# Mutating a nanobody against a Vibrionales SmpA/OmlA domain lipoprotein

The target, a SmpA/OmlA domain-containing lipoprotein from Vibrionales (possibly a single domain of it): MRIIILALAALTAACSSQISSTEEHIQQYIGSNITDVQERYLTERSRPISFWESRNYAWVETQNALDNGYTLHAFKNPLRDCTINWVVNASGVIESGSPSGTMCSP

The starting binder, a 121-residue nanobody: QVQLVESGGGLVQAGGSLRLSCAASGFTFSSYQMYWYRQAPGKEREWVAAISRSGIFQRYADSVKGRFTISRDNAKNTVYLQMNSLKPEDTAVYYCNVLEVSSALRLFHYWGQGTQVTVSA

Predicted structure:
Amino acid sequence: MRIIILALAALTAACSSQISSTEEHIQQYIGSNITDVQERYLTERSRPISFWESRNYAWVETQNALDNGYTLHAFKNPLRDCTINWVVNASGVIESGSPSGTMCSP
Amino acid sequence: QVQLVESGGGLVQAGGSLRLSCAASGFTFSSYQMYWYRQAPGKEREWVAAISRSGIFQRYADSVKGRFTISRDNAKNTVYLQMNSLKPEDTAVYYCNVLEVSSALRLFHYWGQGTQVTVSA
Repeated sequence: MRIIILALAALTAACSSQISSTEEHIQQYIGSNITDVQERYLTERSRPISFWESRNYAWVETQNALDNGYTLHAFKNPLRDCTINWVVNASGVIESGSPSGTMCSP
Repeated sequence: QVQLVESGGGLVQAGGSLRLSCAASGFTFSSYQMYWYRQAPGKEREWVAAISRSGIFQRYADSVKGRFTISRDNAKNTVYLQMNSLKPEDTAVYYCNVLEVSSALRLFHYWGQGTQVTVSA
């Protein structure tokens, strides 16, 4: 795993951590209503935690007001250092999403 | 100091093509996802397309899917919108946009001045 991460970083010098299933999922939801990601992430489900193992869990949401009527919907994984930060407008539409943390990968 | 400058708009007949460019400066362009929006007269601004930091992943509004292609060149700090099979309803001012939340719960949110696209029947 560490070697694979380093190899991807080396192969994509300008974008060392850009390719991940987390980033792909984030792009799928730009322009969608926040309820779509709430349904996917906040419902307890069997989810992979490694190549061989799955666990039942849900991501944990916190919300914070931002400037200009935006709301941050932060989805924290309870099992690893990964948060997905959704920037949501006053109509509930996802305008931006970004990962944070060191463990945002499939 | 952040600047986003769109270019490439103009008048084109229905069925035609245009390529928009957005030159970015004043921030580390390769570290940010980029967006295109548009605003037609009398309508609210609407999202058109999004592209990931690397350019590997793209997302489109249903109204433009299959006709428009977003791309980026991180070496030139530029994001592009290739618009094919243009329709009169694509007539709008097109804006390039960056939006992200910082670690201090502050928005990094900037718009370009826009470039006019007019599609005649």

Numbering runs sequentially along each chain, with no antibody scheme. On the target, the site took in a helical stretch around Glu23, Gln27 and Gln28, the loop from Ile30 to Ser32, and strands carrying Leu66, Tyr70, Val87 and Glu95 to Ser98. The starting nanobody set CDR2 against the helix and CDR3 against the strands, with CDR1 touching both.

All structures, and all verdicts on whether binding rose, fell or held steady, came from computation rather than experiment. Each mutant was built on the current lead, the best design up to that point, and compared with it.

## 1. Tyr35→Lys and Ser103→Ala

This double mutant was a better predicted binder and became the current lead. In CDR1, Tyr35 had packed against the target's Ile30 and Ser96 and hydrogen-bonded to Ser96. Lys35 instead lay against target Glu95 and bonded to its backbone, putting a positive charge near an acid. CDR2 also gained backbone hydrogen bonds to the helix, while binder Gln33 lost its bond to target Gln27.

Position 103, in CDR3, made no lasting contact as either residue. Lysine is thus the likelier contributor, but neither mutation was tested alone.

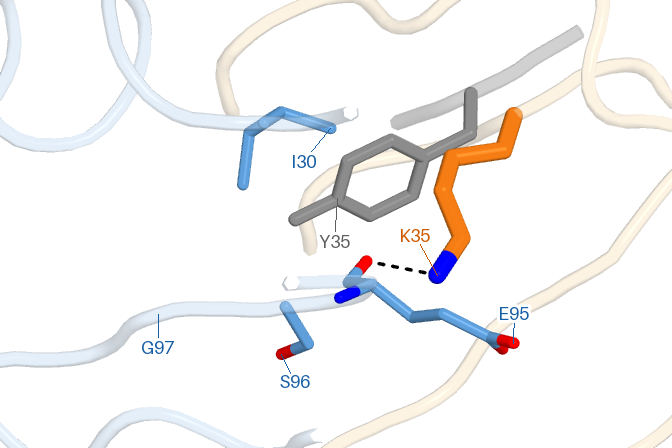
Tyr35→Lys beside target Ile30, Glu95, Ser96 and Gly97, with the old side chain in gray, the new one in orange and target residues in blue. Each close-up shows one of several predicted models, with close polar atoms joined by dashes; the text counts only contacts that most of the models share.

## 2. Arg59→Leu

Leucine here made a far poorer predicted binder, and no reliable complex emerged. Arg59, in CDR2, had rested on the target's Gln27, Gln28 and Ile30 while hydrogen-bonding to Ser32 and the backbones of Gln28 and Ile30. Leucine is shorter and has no side-chain donors, so losing that network probably explains the drop.

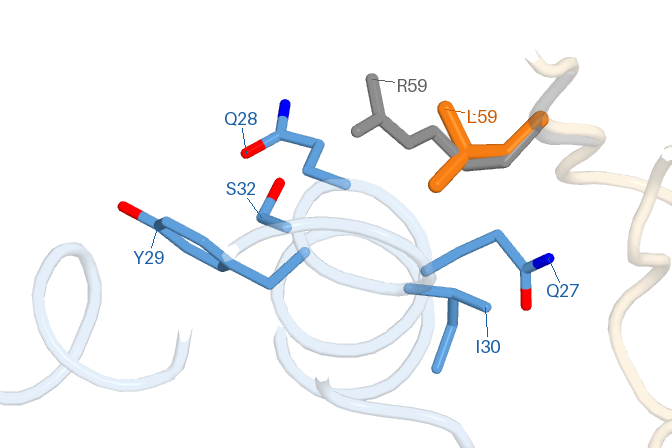
Arg59→Leu, overlaid on the earlier design's pose, with target Gln27, Gln28, Tyr29, Ile30 and Ser32.

## 3. Phe57→Ile

The mutant was a poorer predicted binder. Isoleucine at this CDR2 position touched the same target residues as phenylalanine: Glu23, Glu24 and Gln27. However, binder Ala50 and Ser52 lost their backbone bonds to Gln27, and Ala50 came off target Ile30. A flat ring may cover this helix face better than a smaller, branched side chain.

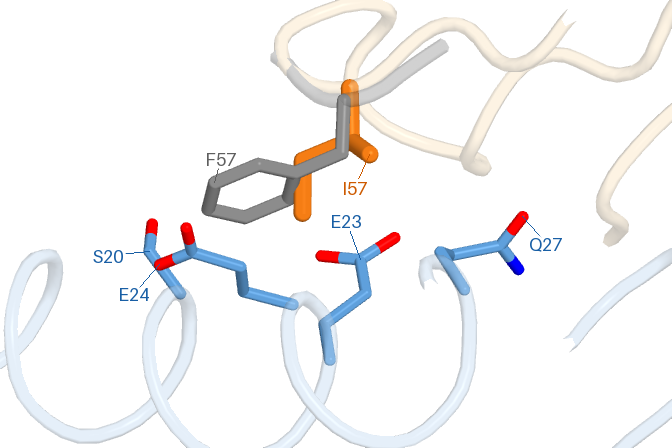
Phe57→Ile with target Ser20, Glu23, Glu24 and Gln27.

## 4. Ser54→Gly and Val101→Ile

Together these gave a poorer predicted binder. Ser54, in CDR2, had bonded to target Glu23 through both backbone and side chain, whereas glycine only grazed Glu24. Binder Ser52 lost its bond to Glu23 too, although Arg53 gained a salt bridge there.

In CDR3, Ile101 kept valine's packing on target Leu66 and Val87, reached Leu72 and added a backbone bond to Ser98. The losses at the helix plausibly outweighed these gains, but the two effects were not separated.

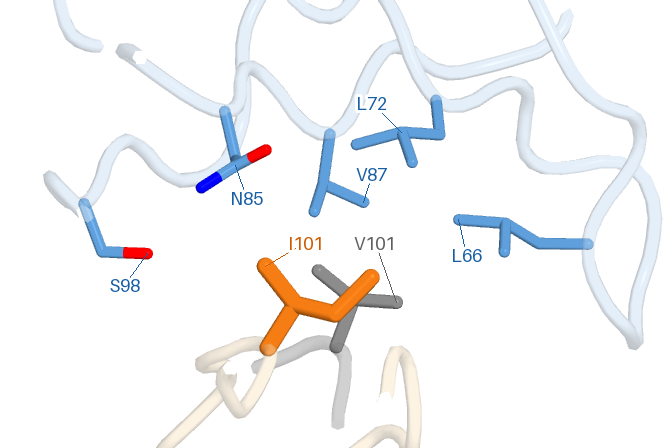
Val101→Ile with target Leu66, Leu72, Asn85, Val87 and Ser98.

## 5. Arg53→Ile and Leu107→Lys

The result was a far poorer predicted binder that could not be placed with confidence. Arg53, in CDR2, had made a backbone hydrogen bond to target Glu23, and Leu107, in CDR3, had packed against target Leu66, Asp67 and Tyr70. Lysine may have brought charge into a largely hydrophobic contact, or branched isoleucine may have disturbed CDR2. Either or both could be responsible.

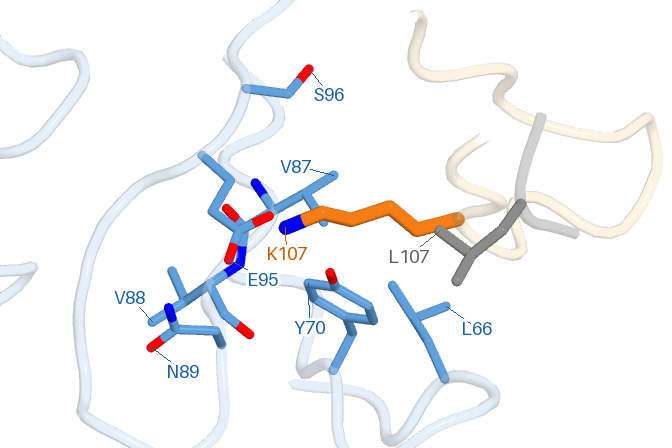
Leu107→Lys, overlaid on the earlier design's pose, with target Leu66, Tyr70, Val87, Val88, Asn89, Glu95 and Ser96.

## 6. Leu105→Phe

This mutant was an about equally good predicted binder, so the current lead kept leucine. The CDR3 side chain traded packing on target Asn64 for packing on Leu72, which suggests that the position has room for different hydrophobic shapes.

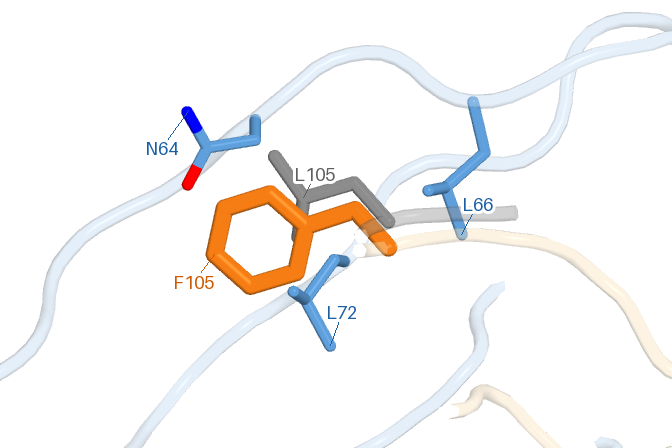
Leu105→Phe with target Asn64, Leu66 and Leu72.

## 7. Gln58→Pro

Proline produced a better predicted binder, which took over as the current lead. Gln58, in CDR2, had only brushed target Gln27, and proline made no persistent contact. Binder Gln33 regained its bond to Gln27, while Ala50 and Ser52 lost the same contacts as in mutant 3. The contacts therefore don't explain the gain, though proline may have stiffened the backbone between Phe57 and Arg59.

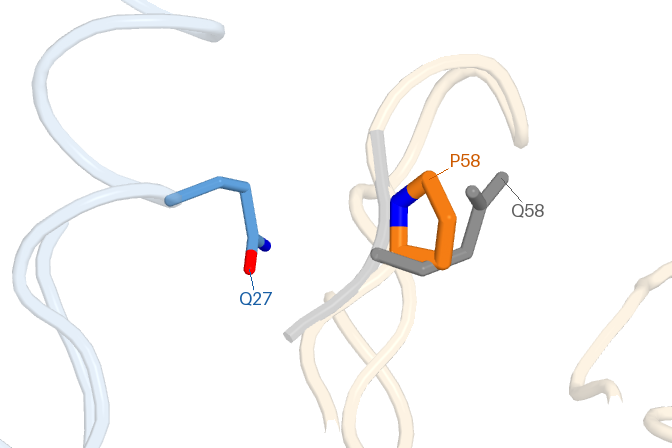
Gln58→Pro with target Gln27.

## 8. Phe57→His and Leu99→Gln

The pair made a far poorer predicted binder, with no dependable binding geometry. Phe57 had covered the target's Ile19, Glu23, Glu24 and Gln27. Leu99, in CDR3, had packed against target Tyr70, Val87 and Glu95, its backbone bonding to Ser96. Both replacements were more polar and may have weakened nonpolar packing, but the cost cannot be assigned to one of them.

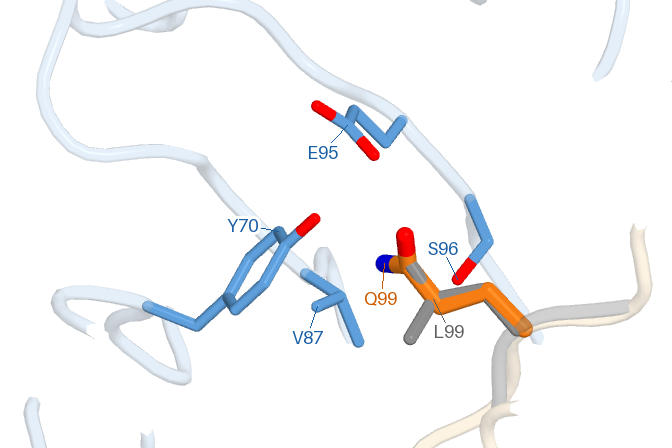
Leu99→Gln, overlaid on the earlier design's pose, with target Tyr70, Val87, Glu95 and Ser96.

## 9. Leu99→Phe

This mutant was a far poorer predicted binder and yielded no trustworthy model of the complex. Phenylalanine is hydrophobic like leucine, so greasiness alone was not enough. The space between target Tyr70, Val87 and Glu95 probably could not take a rigid ring without displacing the binder's backbone from target Ser96.

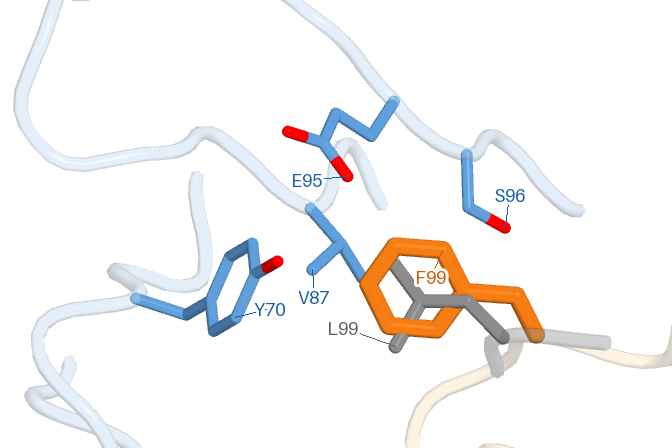
Leu99→Phe with target Tyr70, Val87, Glu95 and Ser96.

## 10. Ser52→Thr

One added methyl group in CDR2 made a far poorer predicted binder. Threonine still packed on target Glu23 and Gln27 but lacked serine's hydrogen bond to Glu23. Binder Ser54 also lost its bonds to Glu23, and Lys35 lost a salt bridge it had formed with target Glu95. New bonds from binder Arg53 to Glu23 and from Gln33 to target Gly97 did not compensate. Branching close to the backbone likely crowded a tight spot.

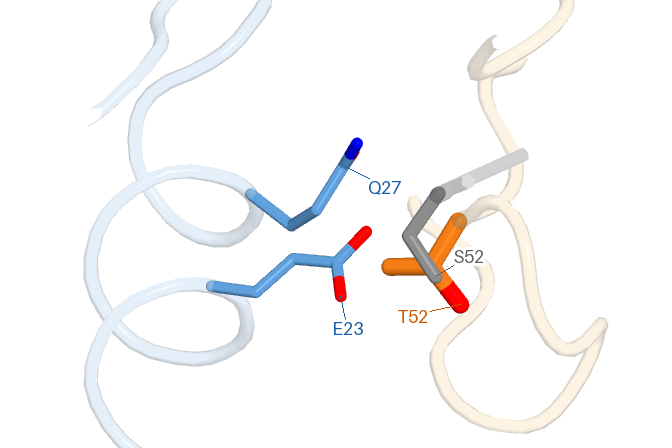
Ser52→Thr with target Glu23 and Gln27.

## 11. Ala50→Ser

Serine gave a poorer predicted binder. Either residue at this CDR2 position made only glancing contact with target Gln27 and Ile30, and the new hydroxyl found no partner on the target. Meanwhile, target Glu95 lost its salt bridge with binder Lys35 and its hydrogen bond with binder Tyr37. An unpaired polar group may have shifted the interface slightly.

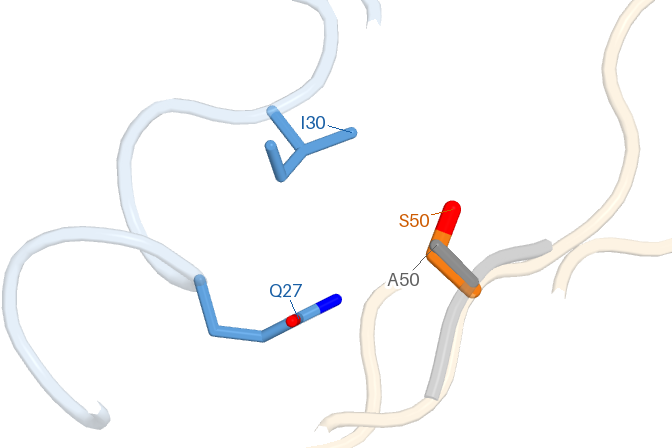
Ala50→Ser with target Gln27 and Ile30.

## 12. Arg53→Pro

The mutant was a far poorer predicted binder and settled into no convincing position. Arg53 had bonded to target Glu23 through its backbone. Proline has no amide hydrogen to donate and restricts loop shape, so it probably disrupted the CDR2 turn around Glu23. Loss of the arginine side chain, also absent in mutant 5, may have mattered too.

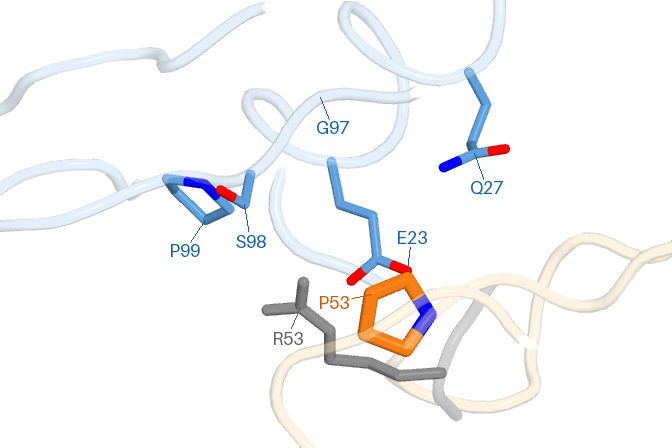
Arg53→Pro with target Glu23, Gln27, Gly97, Ser98 and Pro99.

## 13. Gln33→Ile

This CDR1 mutation made a far better predicted binder and was carried forward in the new current lead. Glutamine had bonded to target Gln27 and packed on Ile30. Isoleucine lightly touched the target's Ile26, Gln27, Ile30, Ser96 and Gly97, where helix meets strand.

Binder Ala50 recovered its backbone bond to Gln27, and Arg53 now bonded to the backbone of target Gly97 and packed on Ser98. A compact nonpolar residue seems to have suited this junction and let its neighbors settle, even at the price of its own hydrogen bond.

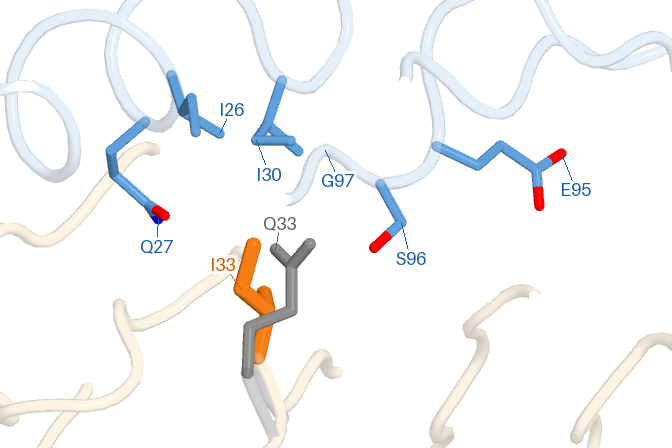
Gln33→Ile with target Ile26, Gln27, Ile30, Glu95, Ser96 and Gly97.

## 14. Glu100→Asn

With asparagine, the nanobody was a poorer predicted binder. Glu100, in CDR3, had hydrogen-bonded to target Ser96 and Ser98, but the shorter, neutral residue held no stable contact. Binder Leu99 lost its backbone bond to Ser96, and both it and His109 left target Tyr70. A new salt bridge from binder Arg106 to target Asp67 was not enough. Glutamate probably helped hold the loop against the strands.

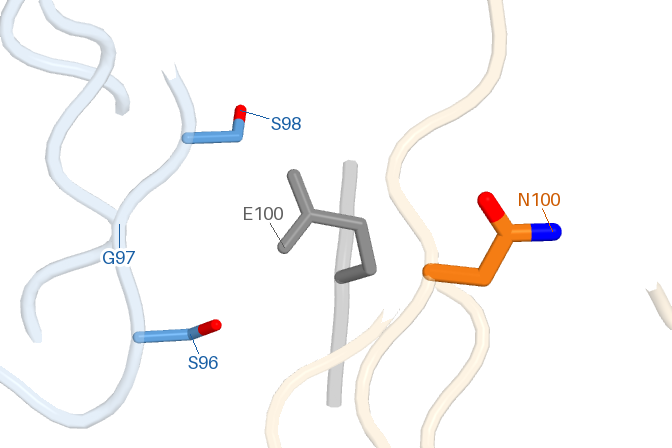
Glu100→Asn with target Ser96, Gly97 and Ser98.

## 15. Ser52→Ile

A far poorer predicted binder resulted. Isoleucine kept serine's packing on target Gln27 but neither touched nor bonded to Glu23. Binder Arg53 and Ser54 lost their backbone bonds to Glu23 as well. Arg53 formed a salt bridge with it instead, as in mutants 4 and 10, again without rescuing the design. Like threonine, isoleucine was probably too bulky here.

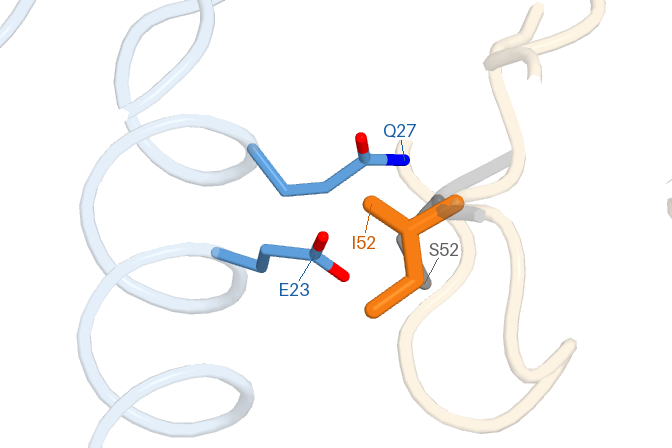
Ser52→Ile with target Glu23 and Gln27.

## 16. Leu107→Tyr

Tyrosine made a poorer predicted binder. Leucine had packed against the target's Leu66, Asp67 and Tyr70, while the ring only skimmed Asp67, Asn68 and Tyr70 and left Leu66. Binder Val101 did pick up target Leu72, but the larger, more polar residue at 107 apparently could not sit as snugly.

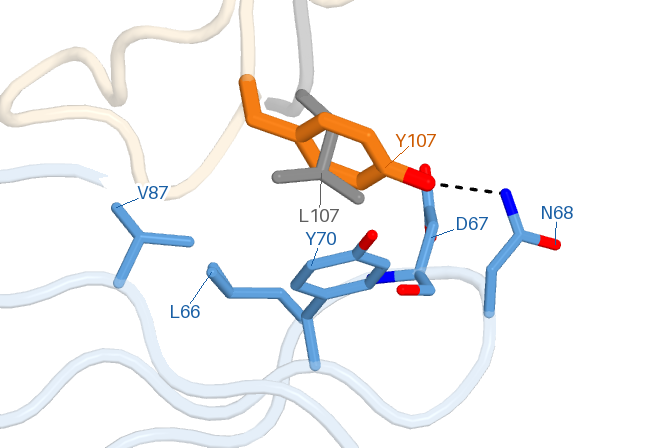
Leu107→Tyr with target Leu66, Asp67, Asn68, Tyr70 and Val87.

## 17. Ser52→Thr with Ile33 in place

On this background, threonine again gave a far poorer predicted binder. It kept the packing on target Glu23 and Gln27 and lost the hydrogen bond to Glu23. Elsewhere, binder Trp47 came off target Ile30, and Leu99 gained packing on target Ser96. The knock-on changes differed from those in mutant 10, but all three replacements of Ser52 lost its bond to Glu23, making that a likely common cause.

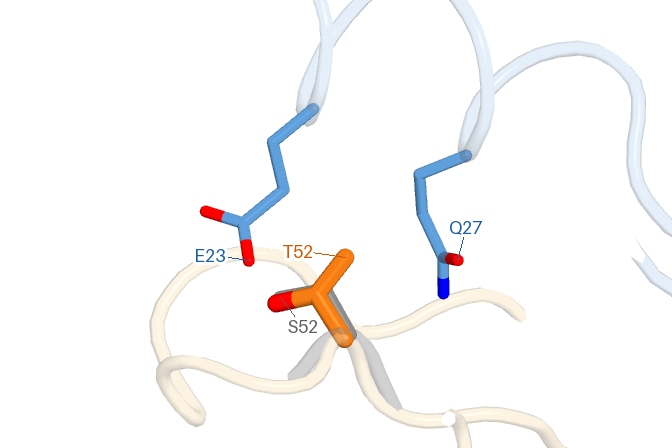
Ser52→Thr in the Ile33 background, with target Glu23 and Gln27.

## The final design

The best design overall was mutant 13, carrying Gln33→Ile, Tyr35→Lys, Gln58→Pro and Ser103→Ala. It was a far better predicted binder than the starting nanobody, and its interface was modelled with confidence.

Its sequence: QVQLVESGGGLVQAGGSLRLSCAASGFTFSSYIMKWYRQAPGKEREWVAAISRSGIFPRYADSVKGRFTISRDNAKNTVYLQMNSLKPEDTAVYYCNVLEVSAALRLFHYWGQGTQVTVSA

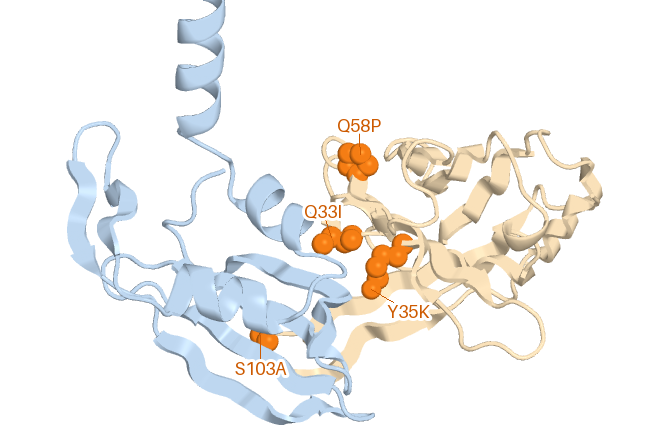
The whole final complex, with the target in pale blue, the binder in pale orange and side chains that differ from the start as orange spheres.

## What this target wants from a binder

At the target's helix, the predictions favored a close-fitting CDR2. Binder Ser52, Ser54 and the Arg53 backbone held target Glu23, Phe57 laid a ring across the helix, and Arg59 supplied long-reaching donors for target Gln28, Ile30 and Ser32. Proline was favored at binder position 58, which made little contact.

Between helix and strands, they favored nonpolar binder residues, isoleucine at 33 and alanine at 50. Lys35 paired with target Glu95, though it was only tested alongside Ala103.

On the strands, they favored leucines at binder positions 99 and 107 against the patch formed by target Leu66, Tyr70 and Val87, with Glu100 accepting hydrogen bonds from target Ser96 and Ser98. Binder position 105 took leucine or phenylalanine about equally well.

In the binder, the predictions argued against branched residues at 52, a hydroxyl at 50, proline at 53, isoleucine at 57, leucine at 59, asparagine at 100 and aromatic rings at 99 or 107. Polar or charged replacements for those two leucines also looked unfavorable, though they appeared only in double mutants.